Our target is an amidohydrolase from Terriglobia, or possibly one domain of it. The site we care about is a patch of strands and loops, and the binder is an antibody Fv.

Here is the target: MSRSILLLIAALLVSCGSPSAPSPVKVIVGAQLDPGHDRPRLEHSVIVIREGKFEAVGPQASTPVPKGAQITSGMGKLITPAPSSALIAAGEPADLVLRNAATKSAEMIMHDGEWLK

And here is the starting antibody: VH: DVQLQESGPSLVKPSQTLSLTCSVTGDSVSDDLWSWIRKFPGNRLEYMGYVDYIGETYYNPSLKSRISITRDTSKNQYYLDLNSVTTEDTATYYCANTQKGYWGQGTLVTVSA VL: DIVLTQSPATLSVTPGNSVSLSCRASQSITNYLHWYQQKSHESPRLLIKYASTLESGIPSRFSGSGSGTDFTLSINSVETEDFGMYFCQQTGSNPVTFGGGTKLEIK

The two are predicted to dock like this:
Amino acid sequence: MSRSILLLIAALLVSCGSPSAPSPVKVIVGAQLDPGHDRPRLEHSVIVIREGKFEAVGPQASTPVPKGAQITSGMGKLITPAPSSALIAAGEPADLVLRNAATKSAEMIMHDGEWLK
Amino acid sequence: DVQLQESGPSLVKPSQTLSLTCSVTGDSVSDDLWSWIRKFPGNRLEYMGYVDYIGETYYNPSLKSRISITRDTSKNQYYLDLNSVTTEDTATYYCANTQKGYWGQGTLVTVSA
Amino acid sequence: DIVLTQSPATLSVTPGNSVSLSCRASQSITNYLHWYQQKSHESPRLLIKYASTLESGIPSRFSGSGSGTDFTLSINSVETEDFGMYFCQQTGSNPVTFGGGTKLEIK
């Protein structure tokens, strides 16, 4: 291949093949969770987020945390869907609101597994 | 290859503190949720509490003023202290990672005058 | 606290026959119900998690069903190693609680 073709292929590969590093697996532990859709609240939850989606959502006592995950404590917090009509469940887009549990005030918002605030 | 092993006294007098150690090999105490569970005579199981991956604890409300669960990540151990025991605290005590289904073999602790 | 009521307390069966064990919760726990086996002088062994998910290494003759308040553990063609105690455990509401157990014994 000519040097010009190799440069174009390299530029295209760099443009197409320069992926951002995969987001770390994020886990929120210990929060109260209102998952939406009239599902029962969890008093102490684990939410595992991988590549923009919820991988696992469940009670802290029975929901494993992956090794090497970026853990955030949700103690004293309440997690609710974003938007309020959504469902927080495995396989869904990782969208949520992190709230102070006592005041219900939104503190942080997650969209596609990334914190916005 | 994960193993949990309970150790401590098999006999404790009433009003004393029951203290047990769980030694963990093949996994890290700093990475998971680590529980104490006991089985009374007559096969009744009671979940006592846990210490988690950031050092936060949960205690069964039935035990809350008497129980303490702590960990030492440098020794890869976690501990149970149960204060002011009575004969009603006689049981087989298990350390466990119930998220992954790992249990120690259990240790019988008898509370007797 | 959520009460888990297991029935029957004792179940006698001839090996080769099939059995079902019941666990009923005092309020809805969704699917956060787990089943354990405990043989004499052994630690509890996890069989089923989340009502119906078979734990790795557990024989396929074990299965679980149910949601909400009513749950069933089924054993197709009981084998001699299956005799022992069976407990349900719920993790849907704190504190975590266990059922009183069903003893599976040889007829």
């Amino acid at each position: 291949m000519s040097r010009s073709i190799l440069l174009l292929i390299a530029a295209l590969l760099v443009s197409c093949g320069s992926p951002s590093a995969p987001s770390p697996v994020k886990v929120i532990v210990g929060a109260q969770l209102d998952p939406g859709h009239d599902r029962p609240r969890l008093e102490h939850s684990v939410i595992v987020i991988r590549e923009g989606k919820f991988e696992a959502v469940g009670p802290q006592a029975s929901t494993p945390v992956p090794k090497g995950a970026q853990i955030t404590s949700g103690m004293g917090k309440l997690i609710t869907p974003a938007p309020s009509s959504a469902l927080i469940a495995a396989g869904e887009p990782a969208d949520l609101v992190l709230r102070n549990a006592a005041t219900k005030s939104a503190e942080m918002i997650m969209h596609d597994g990334e914190w916005l605030k | 290859d994960v193993q949990l092993q309970e150790s401590g006294p098999s006999l404790v007098k009433p009003s004393q503190t029951l203290s047990l150690t769980c030694s963990v090999t093949g996994d890290s105490v700093s990475d998971d949720l680590w529980s104490w569970i006991r089985k009374f005579p007559g096969n009744r199981l009671e979940y006592m509490g846990y210490v988690d991956y950031i050092g936060e604890t949960y205690y069964n409300p039935s035990l809350k003023s008497r129980i303490s669960i702590t960990r030492d990540t440098s020794k890869n151990q976690y501990y149970l202290d149960l204060n002011s025991v009575t004969t009603e605290d006689t049981a087989t005590y298990y350390c466990a990672n119930t998220q992954k289904g790992y249990w120690g073999q259990g240790t019988l602790v008898t509370v007797s005058a | 606290d959520i009460v888990l009521t297991q029935s029957p307390a004792t179940l006698s069966v001839t090996p080769g026959n099939s059995v079902s064990l019941s666990c009923r919760a005092s309020q809805s726990i969704t699917n956060y119900l787990h089943w354990y086996q405990q043989k004499s002088h052994e630690s509890p062994r996890l069989l089923i998690k989340y009502a119906s998910t078979l734990e790795s290494g557990i024989p396929s003759r074990f299965s679980g069903s149910g949601s909400g308040t009513d749950f069933t553990l089924s054993i197709n063609s009981v084998e001699t190693e299956d005799f022992g105690m069976y407990f349900c455990q719920q993790t849907g509401s704190n504190p975590v609680t266990f059922g009183g157990g069903t003893k599976l014994e040889i007829k």

All the structures and binding effects you'll hear about come from computation, not from measurement. Numbering runs sequentially along each chain, without a standard antibody scheme.

At the outset, the heavy chain surrounds target Q60 and reaches out to K67 and a hydrophobic patch at V29, V65 and I71. The light chain meets target L42, H44 and P59, and both chains touch A61 and S62. Each mutant is built on the best design so far and judged against it.

We begin with heavy-chain Q99->F and light-chain Y50->T, G92->Y and N94->D. The glutamine hydrogen-bonds to the backbone of target Q60 and T63, the tyrosine to that of S62, and the asparagine to H44, while the glycine grazes L42 and P59. This mutant ranks worse. Light-chain Y92 gains packing on target P40 and L42, and the H44 bond survives, but those backbone bonds disappear, as do the bonds from heavy-chain Y50 and Y53 to target Q60. The added packing probably cannot repay those losses.

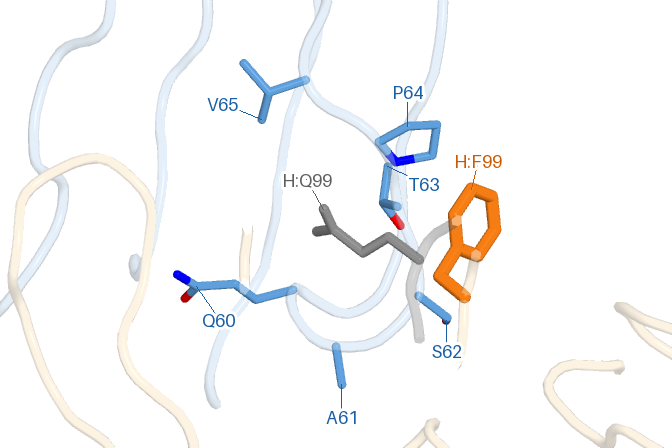
Heavy-chain Q99->F beside target Q60 through V65, with the old side chain gray, the new one orange and target residues blue. Throughout, dashed lines are the polar contacts of just the one model drawn; the text follows the consensus of the predictions, so the two can differ.

Back at the starting design, take heavy-chain K100->H, where the lysine has no lasting contact with the target. The replacement is predicted to be helpful, and we keep it. Histidine rests on target P64, plausibly because a flat ring sits well against proline. Heavy-chain Y58 also picks up target H44, and heavy-chain Q99 forms a backbone-to-backbone bond with target A61, although heavy-chain D31 loses its salt bridge to target K67.

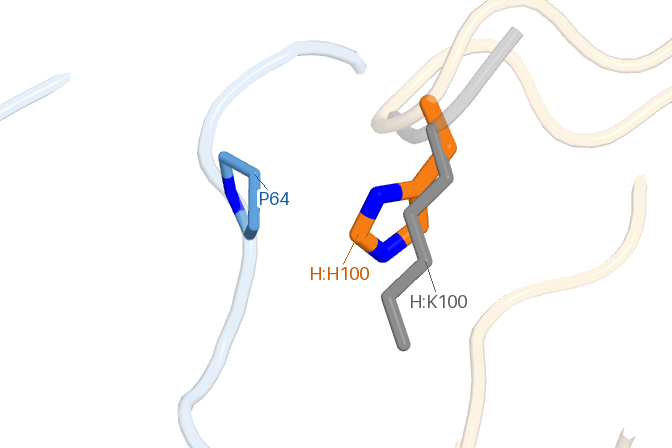
Heavy-chain K100->H with target P64.

Now consider heavy-chain D31->Q and T98->S. The aspartate lies against target K67, and the threonine bonds to the backbone of A61. The ranking hardly moves, so neither is kept. Serine makes the same bond, presumably because it too has a small, hydroxyl-bearing side chain. The new glutamine only brushes target K67, and heavy-chain Q99 loses its bond to A61.

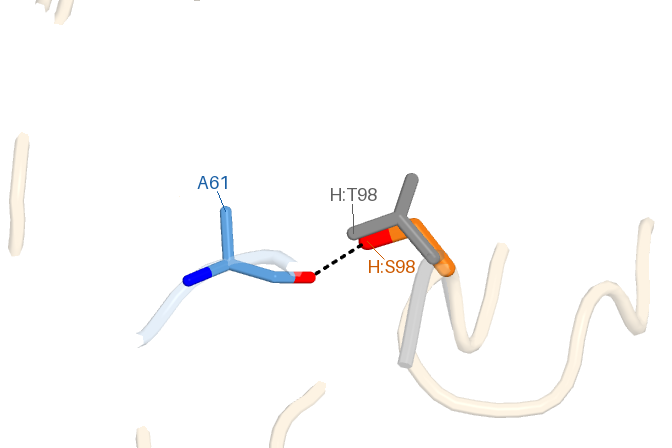
Heavy-chain T98->S with target A61.

Next we pair heavy-chain D52->N with light-chain N94->D. The old residues hydrogen-bond to target Q60 and H44, respectively. By the model, this mutant is more likely to bind, and both replacements go forward. Those bonds persist, and light-chain D94 adds packing and a backbone hydrogen bond with target E43. That may outweigh the proximity of like charges and the loss of heavy-chain Y53's bond to target Q60, but we cannot credit either replacement alone.

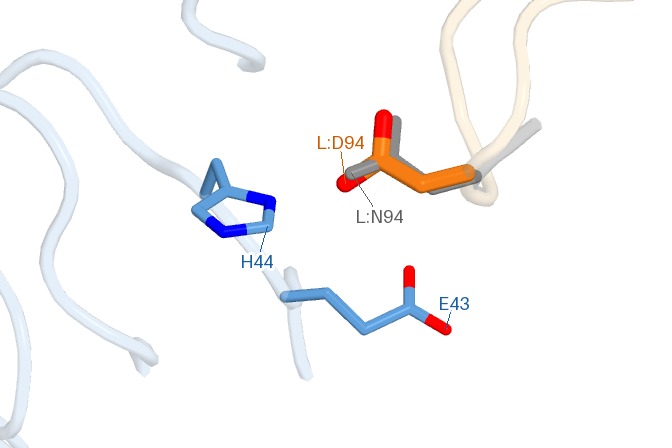
Light-chain N94->D with target E43 and H44.

What about heavy-chain Y53->L and I54->F? The tyrosine covers target V29, V65 and I71, and the isoleucine touches S73. The pair is predicted to be harmless, with no gain, and is left behind. Leucine holds only target V65, while phenylalanine spreads over V29, I71, T72 and S73. The neighbours seem to have shared out the same hydrophobic patch differently.

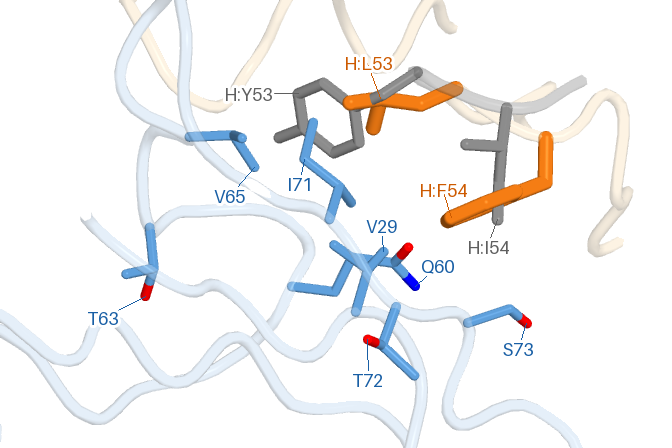
Heavy-chain Y53->L and I54->F with target residues including V29, V65, I71 and S73.

Our next mutant combines heavy-chain L33->P and T98->R with light-chain Y32->G and G92->L. On the target, the leucine touches Q60, the threonine bonds to A61, the tyrosine lies on L42 and P59, and the glycine skims L42, E43 and P59. It ranks far worse. The model cannot place the antibody with confidence, so we have no new contacts to interpret. Losing an aromatic ring, introducing proline and crowding target A61 with arginine could each contribute.

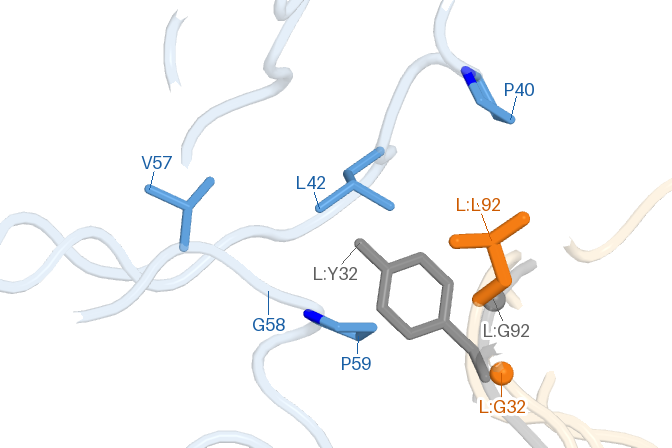
Light-chain G92->L and Y32->G with target P40, L42 and V57 through P59.

Try heavy-chain L33->I and H100->R, replacing residues that rest on target Q60 and P64. Together they are predicted to diminish binding. Isoleucine touches target Q60 and A61, and heavy-chain D31 regains its salt bridge. Arginine bonds to the backbone of target V65, but leaves P64 and brings positive charge near K67. Since histidine also outranks lysine here, a ring may suit this spot better than a long cation.

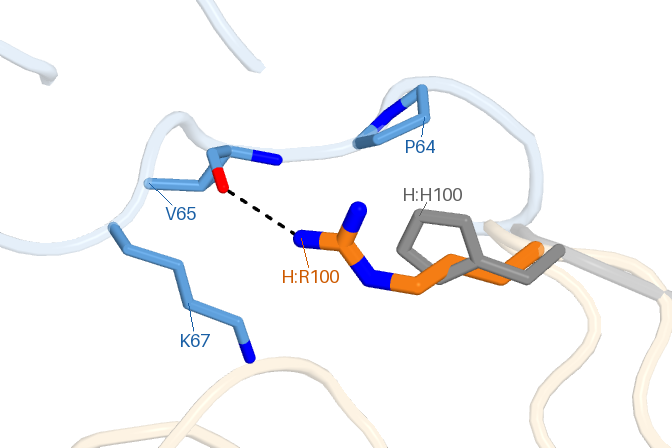
Heavy-chain H100->R with target P64, V65 and K67.

Now we make heavy-chain Y53->L and I54->L, with light-chain I29->V and E55->Q. The heavy-chain pair covers the hydrophobic patch and target S73, while neither light-chain residue has a stable contact. This ranks better and becomes the best design so far. Both leucines touch target V29 and I71, with the first also on V65 and the second on S73. Light-chain V29 and Q55 stay off the target, yet light-chain K49 now leans on target S62, and light-chain S93 bonds to target E43. Overlapping hydrophobic coverage is a plausible reason, though indirect light-chain effects could matter too.

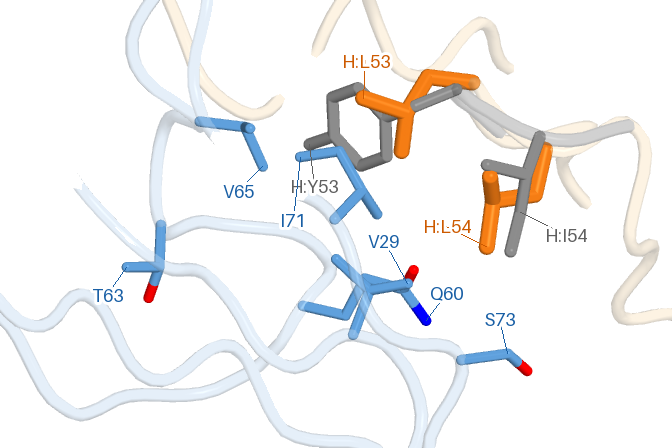
Heavy-chain Y53->L and I54->L with target residues including V29, V65, I71 and S73.

On that background come heavy-chain L33->F and light-chain S52->T, G92->K and D94->S. The leucine touches target Q60, the serine has no regular partner, the glycine skims R41 through E43 and P59, and the aspartate bonds to E43 and H44. Predicted binding is about the same, so nothing is adopted. Phenylalanine additionally reaches target V29, V46 and V65, lysine bonds to the R41 backbone and touches L42, and threonine stays clear. Light-chain S94 preserves the aspartate's bonds. However, heavy-chain N52 and Q99 lose their bonds to target Q60 and T63, respectively, so gains and losses may cancel.

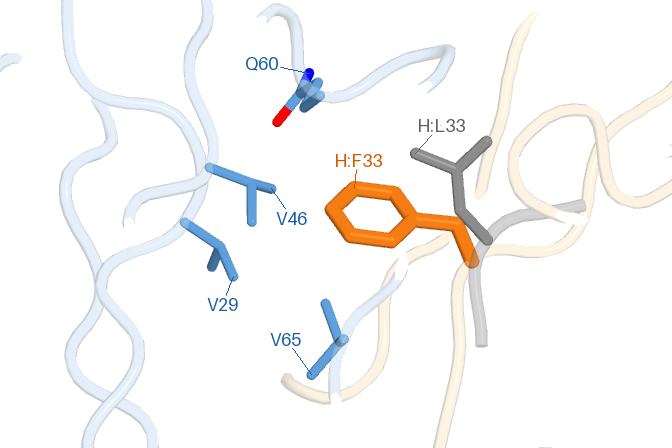
Heavy-chain L33->F with target V29, V46, Q60 and V65.

Take heavy-chain D31->E with light-chain S93->Y. The aspartate scarcely reaches target K67, and the serine bonds to E43. The mutant ranks about level, and we keep what we had. The longer glutamate forms a salt bridge with target K67, while tyrosine gives up the E43 bond and merely brushes P40. It looks like an even trade.

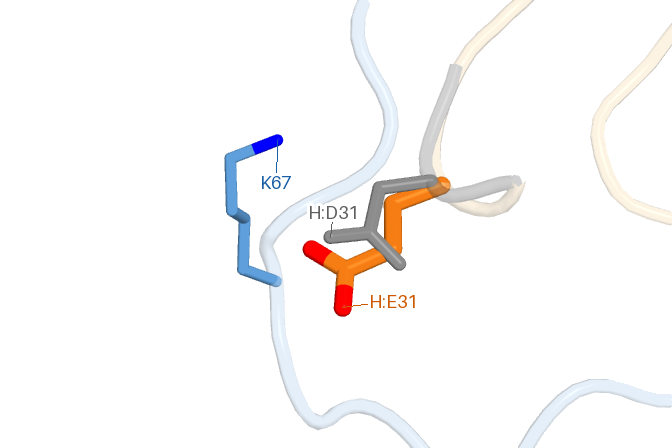
Heavy-chain D31->E with target K67.

Next are heavy-chain T98->Q and light-chain Y32->V. The threonine bonds to the backbone of target A61, and the tyrosine spans L42, G58 and P59. The model finds this mutant far less likely to bind. Glutamine hardly meets target A61, and valine reaches only P59. Heavy-chain Q99 also loses its bond to target A61, and light-chain K49 and Y50 stop packing against target S62. A longer side chain in one place and a smaller one in another probably unsettle the fit around this loop.

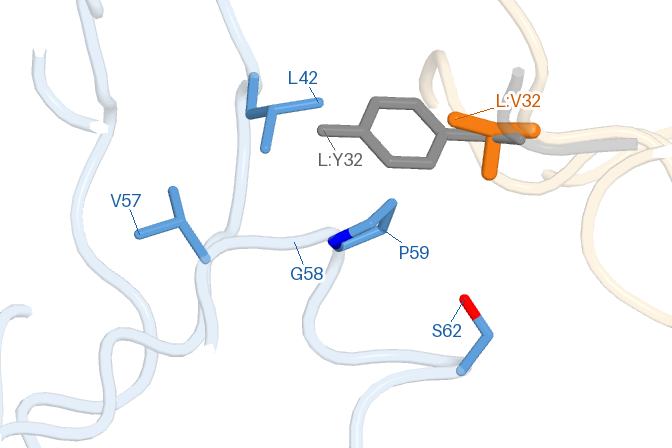
Light-chain Y32->V with target L42, V57 through P59, and S62.

Here we combine heavy-chain L33->N and T98->W with light-chain T91->V and D94->N. The heavy-chain residues contact target Q60 and A61. The light-chain threonine bonds to target S62 and touches P59 and A61, and the aspartate bonds to E43 and H44. The set is predicted to be very harmful. Heavy-chain N33 gains a bond to the target Q60 backbone, but the other new residues offer only packing where there were hydrogen bonds. Heavy-chain Q99 also loses its bonds to target Q60, A61 and T63. The loss of this polar network is the likely cause.

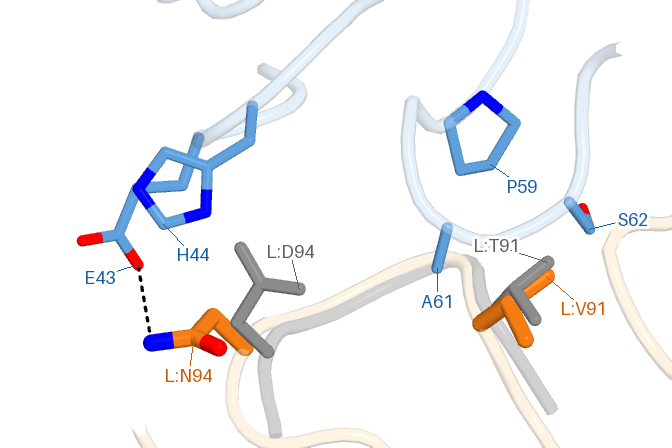
Light-chain T91->V and D94->N with target E43, H44, P59, A61 and S62.

Now a single replacement, light-chain T30->V, where the threonine lies against target P40. It is predicted to be harmless but no improvement, and isn't kept. Valine has a similar shape and makes the same contact, suggesting that the hydroxyl matters little here.

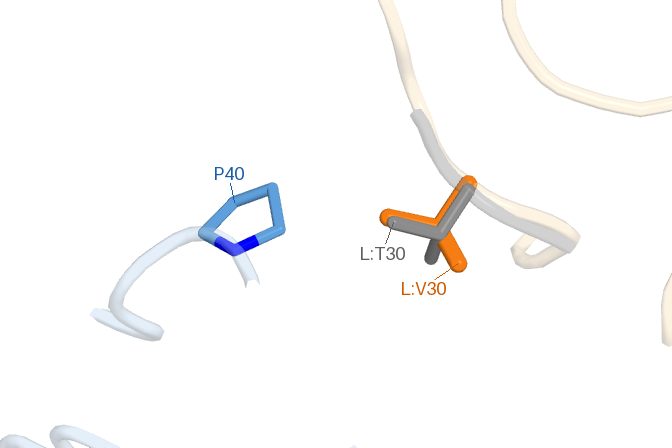
Light-chain T30->V with target P40.

Heavy-chain N52->H also comes alone, replacing an asparagine that hydrogen-bonds to target Q60. This is predicted to diminish binding sharply. Histidine loses that bond and settles on target V29, which heavy-chain L54 no longer touches. A new bond from heavy-chain D32 to the target V65 backbone doesn't compensate. Aspartate and asparagine both make the Q60 bond, so the ring is probably the wrong size or shape for that job.

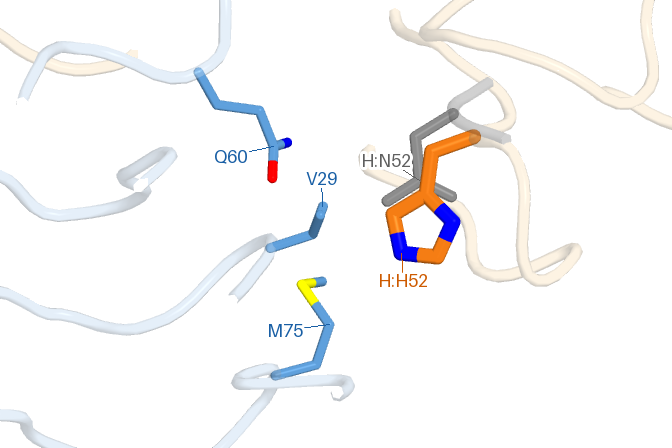
Heavy-chain N52->H with target V29, Q60 and M75.

What happens with light-chain D94->K? The aspartate bonds to target H44 and makes a backbone hydrogen bond to E43, close to that residue's negative charge. The mutant ranks worse. Lysine lies against both residues and keeps the H44 bond, but loses the backbone bond and forms no salt bridge. Light-chain S93 also lets go of target E43, and heavy-chain L54 and Y58 come off target V29 and H44. Local fit seems to matter more here than pairing opposite charges.

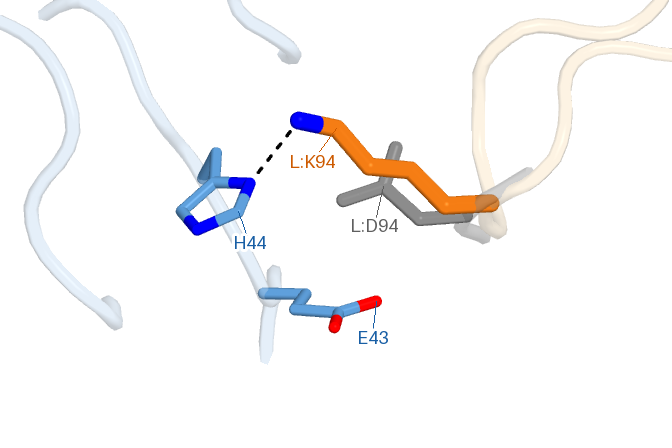
Light-chain D94->K with target E43 and H44.

Consider light-chain Y32->W and V96->I. The tyrosine covers target L42, G58 and P59, and the valine grazes A61. By the model, this mutant is about as likely to bind, so the best design so far stands. Tryptophan retains target G58 and P59, and isoleucine still only grazes A61. Some other light-chain contacts fade, while heavy-chain D32 gains a salt bridge to target K67. Another aromatic ring can apparently do much of the tyrosine's work.

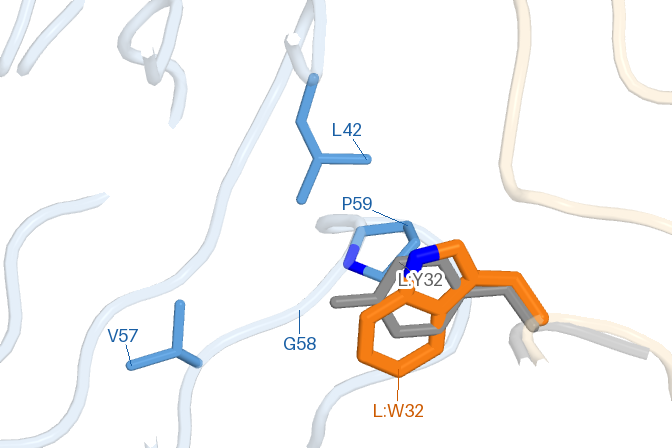
Light-chain Y32->W with target L42, V57, G58 and P59.

Now we put heavy-chain L33->N, Y50->S and N52->H together with light-chain D94->R. The old heavy-chain residues all contact target Q60, and the aspartate bonds to E43 and H44. The result ranks far worse, and the antibody sits in a different pose. Serine bonds to target D38, arginine bonds to H37, histidine skims S84 and S85, and asparagine finds no lasting partner. Dismantling the surroundings of target Q60 probably removes an anchor for the original pose.

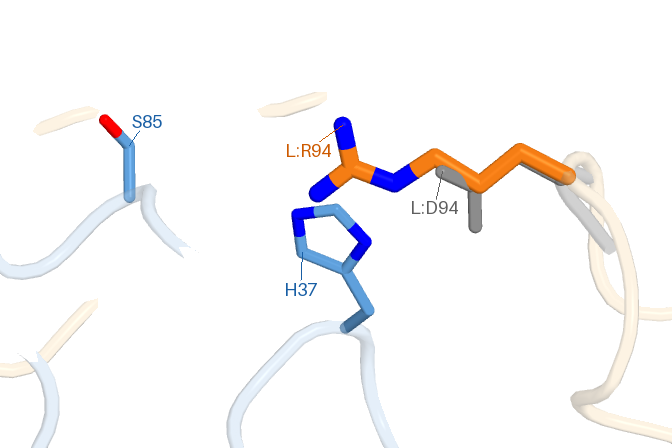
Light-chain D94->R with target H37 and S85, the old binder laid onto the new pose.

Turn to heavy-chain L53->V and E56->F. The leucine covers target V29, V65 and I71, and the glutamate bonds to S73 and touches M75. The ranking is essentially unchanged, and neither is kept. Valine loses target V65, and phenylalanine keeps only M75. Heavy-chain Y58 and light-chain S93 lose their contacts too, while heavy-chain D32 gains a salt bridge to target K67. The contacts don't fully explain why this costs so little.

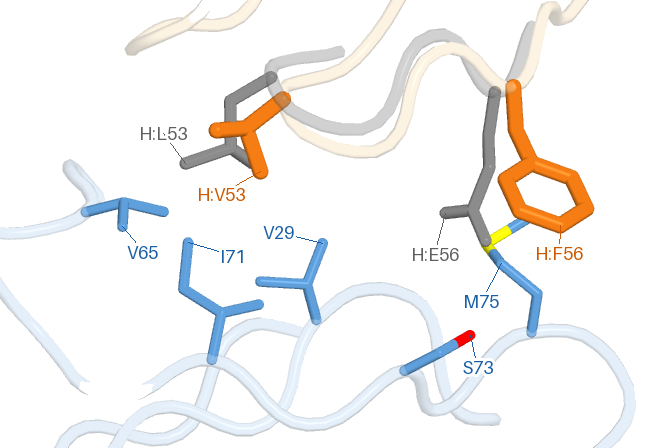
Heavy-chain L53->V and E56->F with target V29, V65, I71, S73 and M75.

The overall best, then, is the eighth mutant, carrying heavy-chain D52->N, Y53->L, I54->L and K100->H, and light-chain I29->V, E55->Q and N94->D. It ranks far better than the start, and its interface is predicted with confidence.

Here is its sequence: VH: DVQLQESGPSLVKPSQTLSLTCSVTGDSVSDDLWSWIRKFPGNRLEYMGYVNLLGETYYNPSLKSRISITRDTSKNQYYLDLNSVTTEDTATYYCANTQHGYWGQGTLVTVSA VL: DIVLTQSPATLSVTPGNSVSLSCRASQSVTNYLHWYQQKSHESPRLLIKYASTLQSGIPSRFSGSGSGTDFTLSINSVETEDFGMYFCQQTGSDPVTFGGGTKLEIK

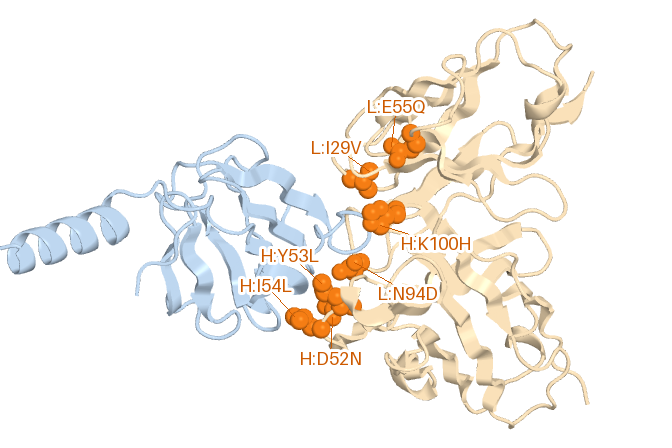
The whole final complex, with the target pale blue, the binder pale orange and side chains that differ from the start as orange spheres.

So what does this target want? Above all, the predictions favor well-fitted hydrogen bonds to its loop from Q60 to T63. That means heavy-chain Y50 and a compact polar residue such as N52 at target Q60, a small hydroxyl side chain at heavy-chain 98, glutamine at heavy-chain 99, and light-chain Y50 and T91 at target S62. Apart from position 52, that evidence comes from combined replacements.

Around this core, they favor histidine at heavy-chain 100 against target P64, hydrophobic residues at heavy-chain 53 and 54 over target V29 and I71, and an aromatic ring at light-chain 32 over target P59. At light-chain 94 they favor aspartate, or perhaps serine, bonding to both target E43 and H44. Heavy-chain 31 and light-chain 30 look more forgiving.

They argue against histidine at heavy-chain 52 and lysine at light-chain 94, and, less directly, against bulk at heavy-chain 98, small residues at light-chain 32 and long cations at heavy-chain 100. Throughout these predictions, extra packing brings no improvement when it costs hydrogen bonds to the backbone of the target's central loop.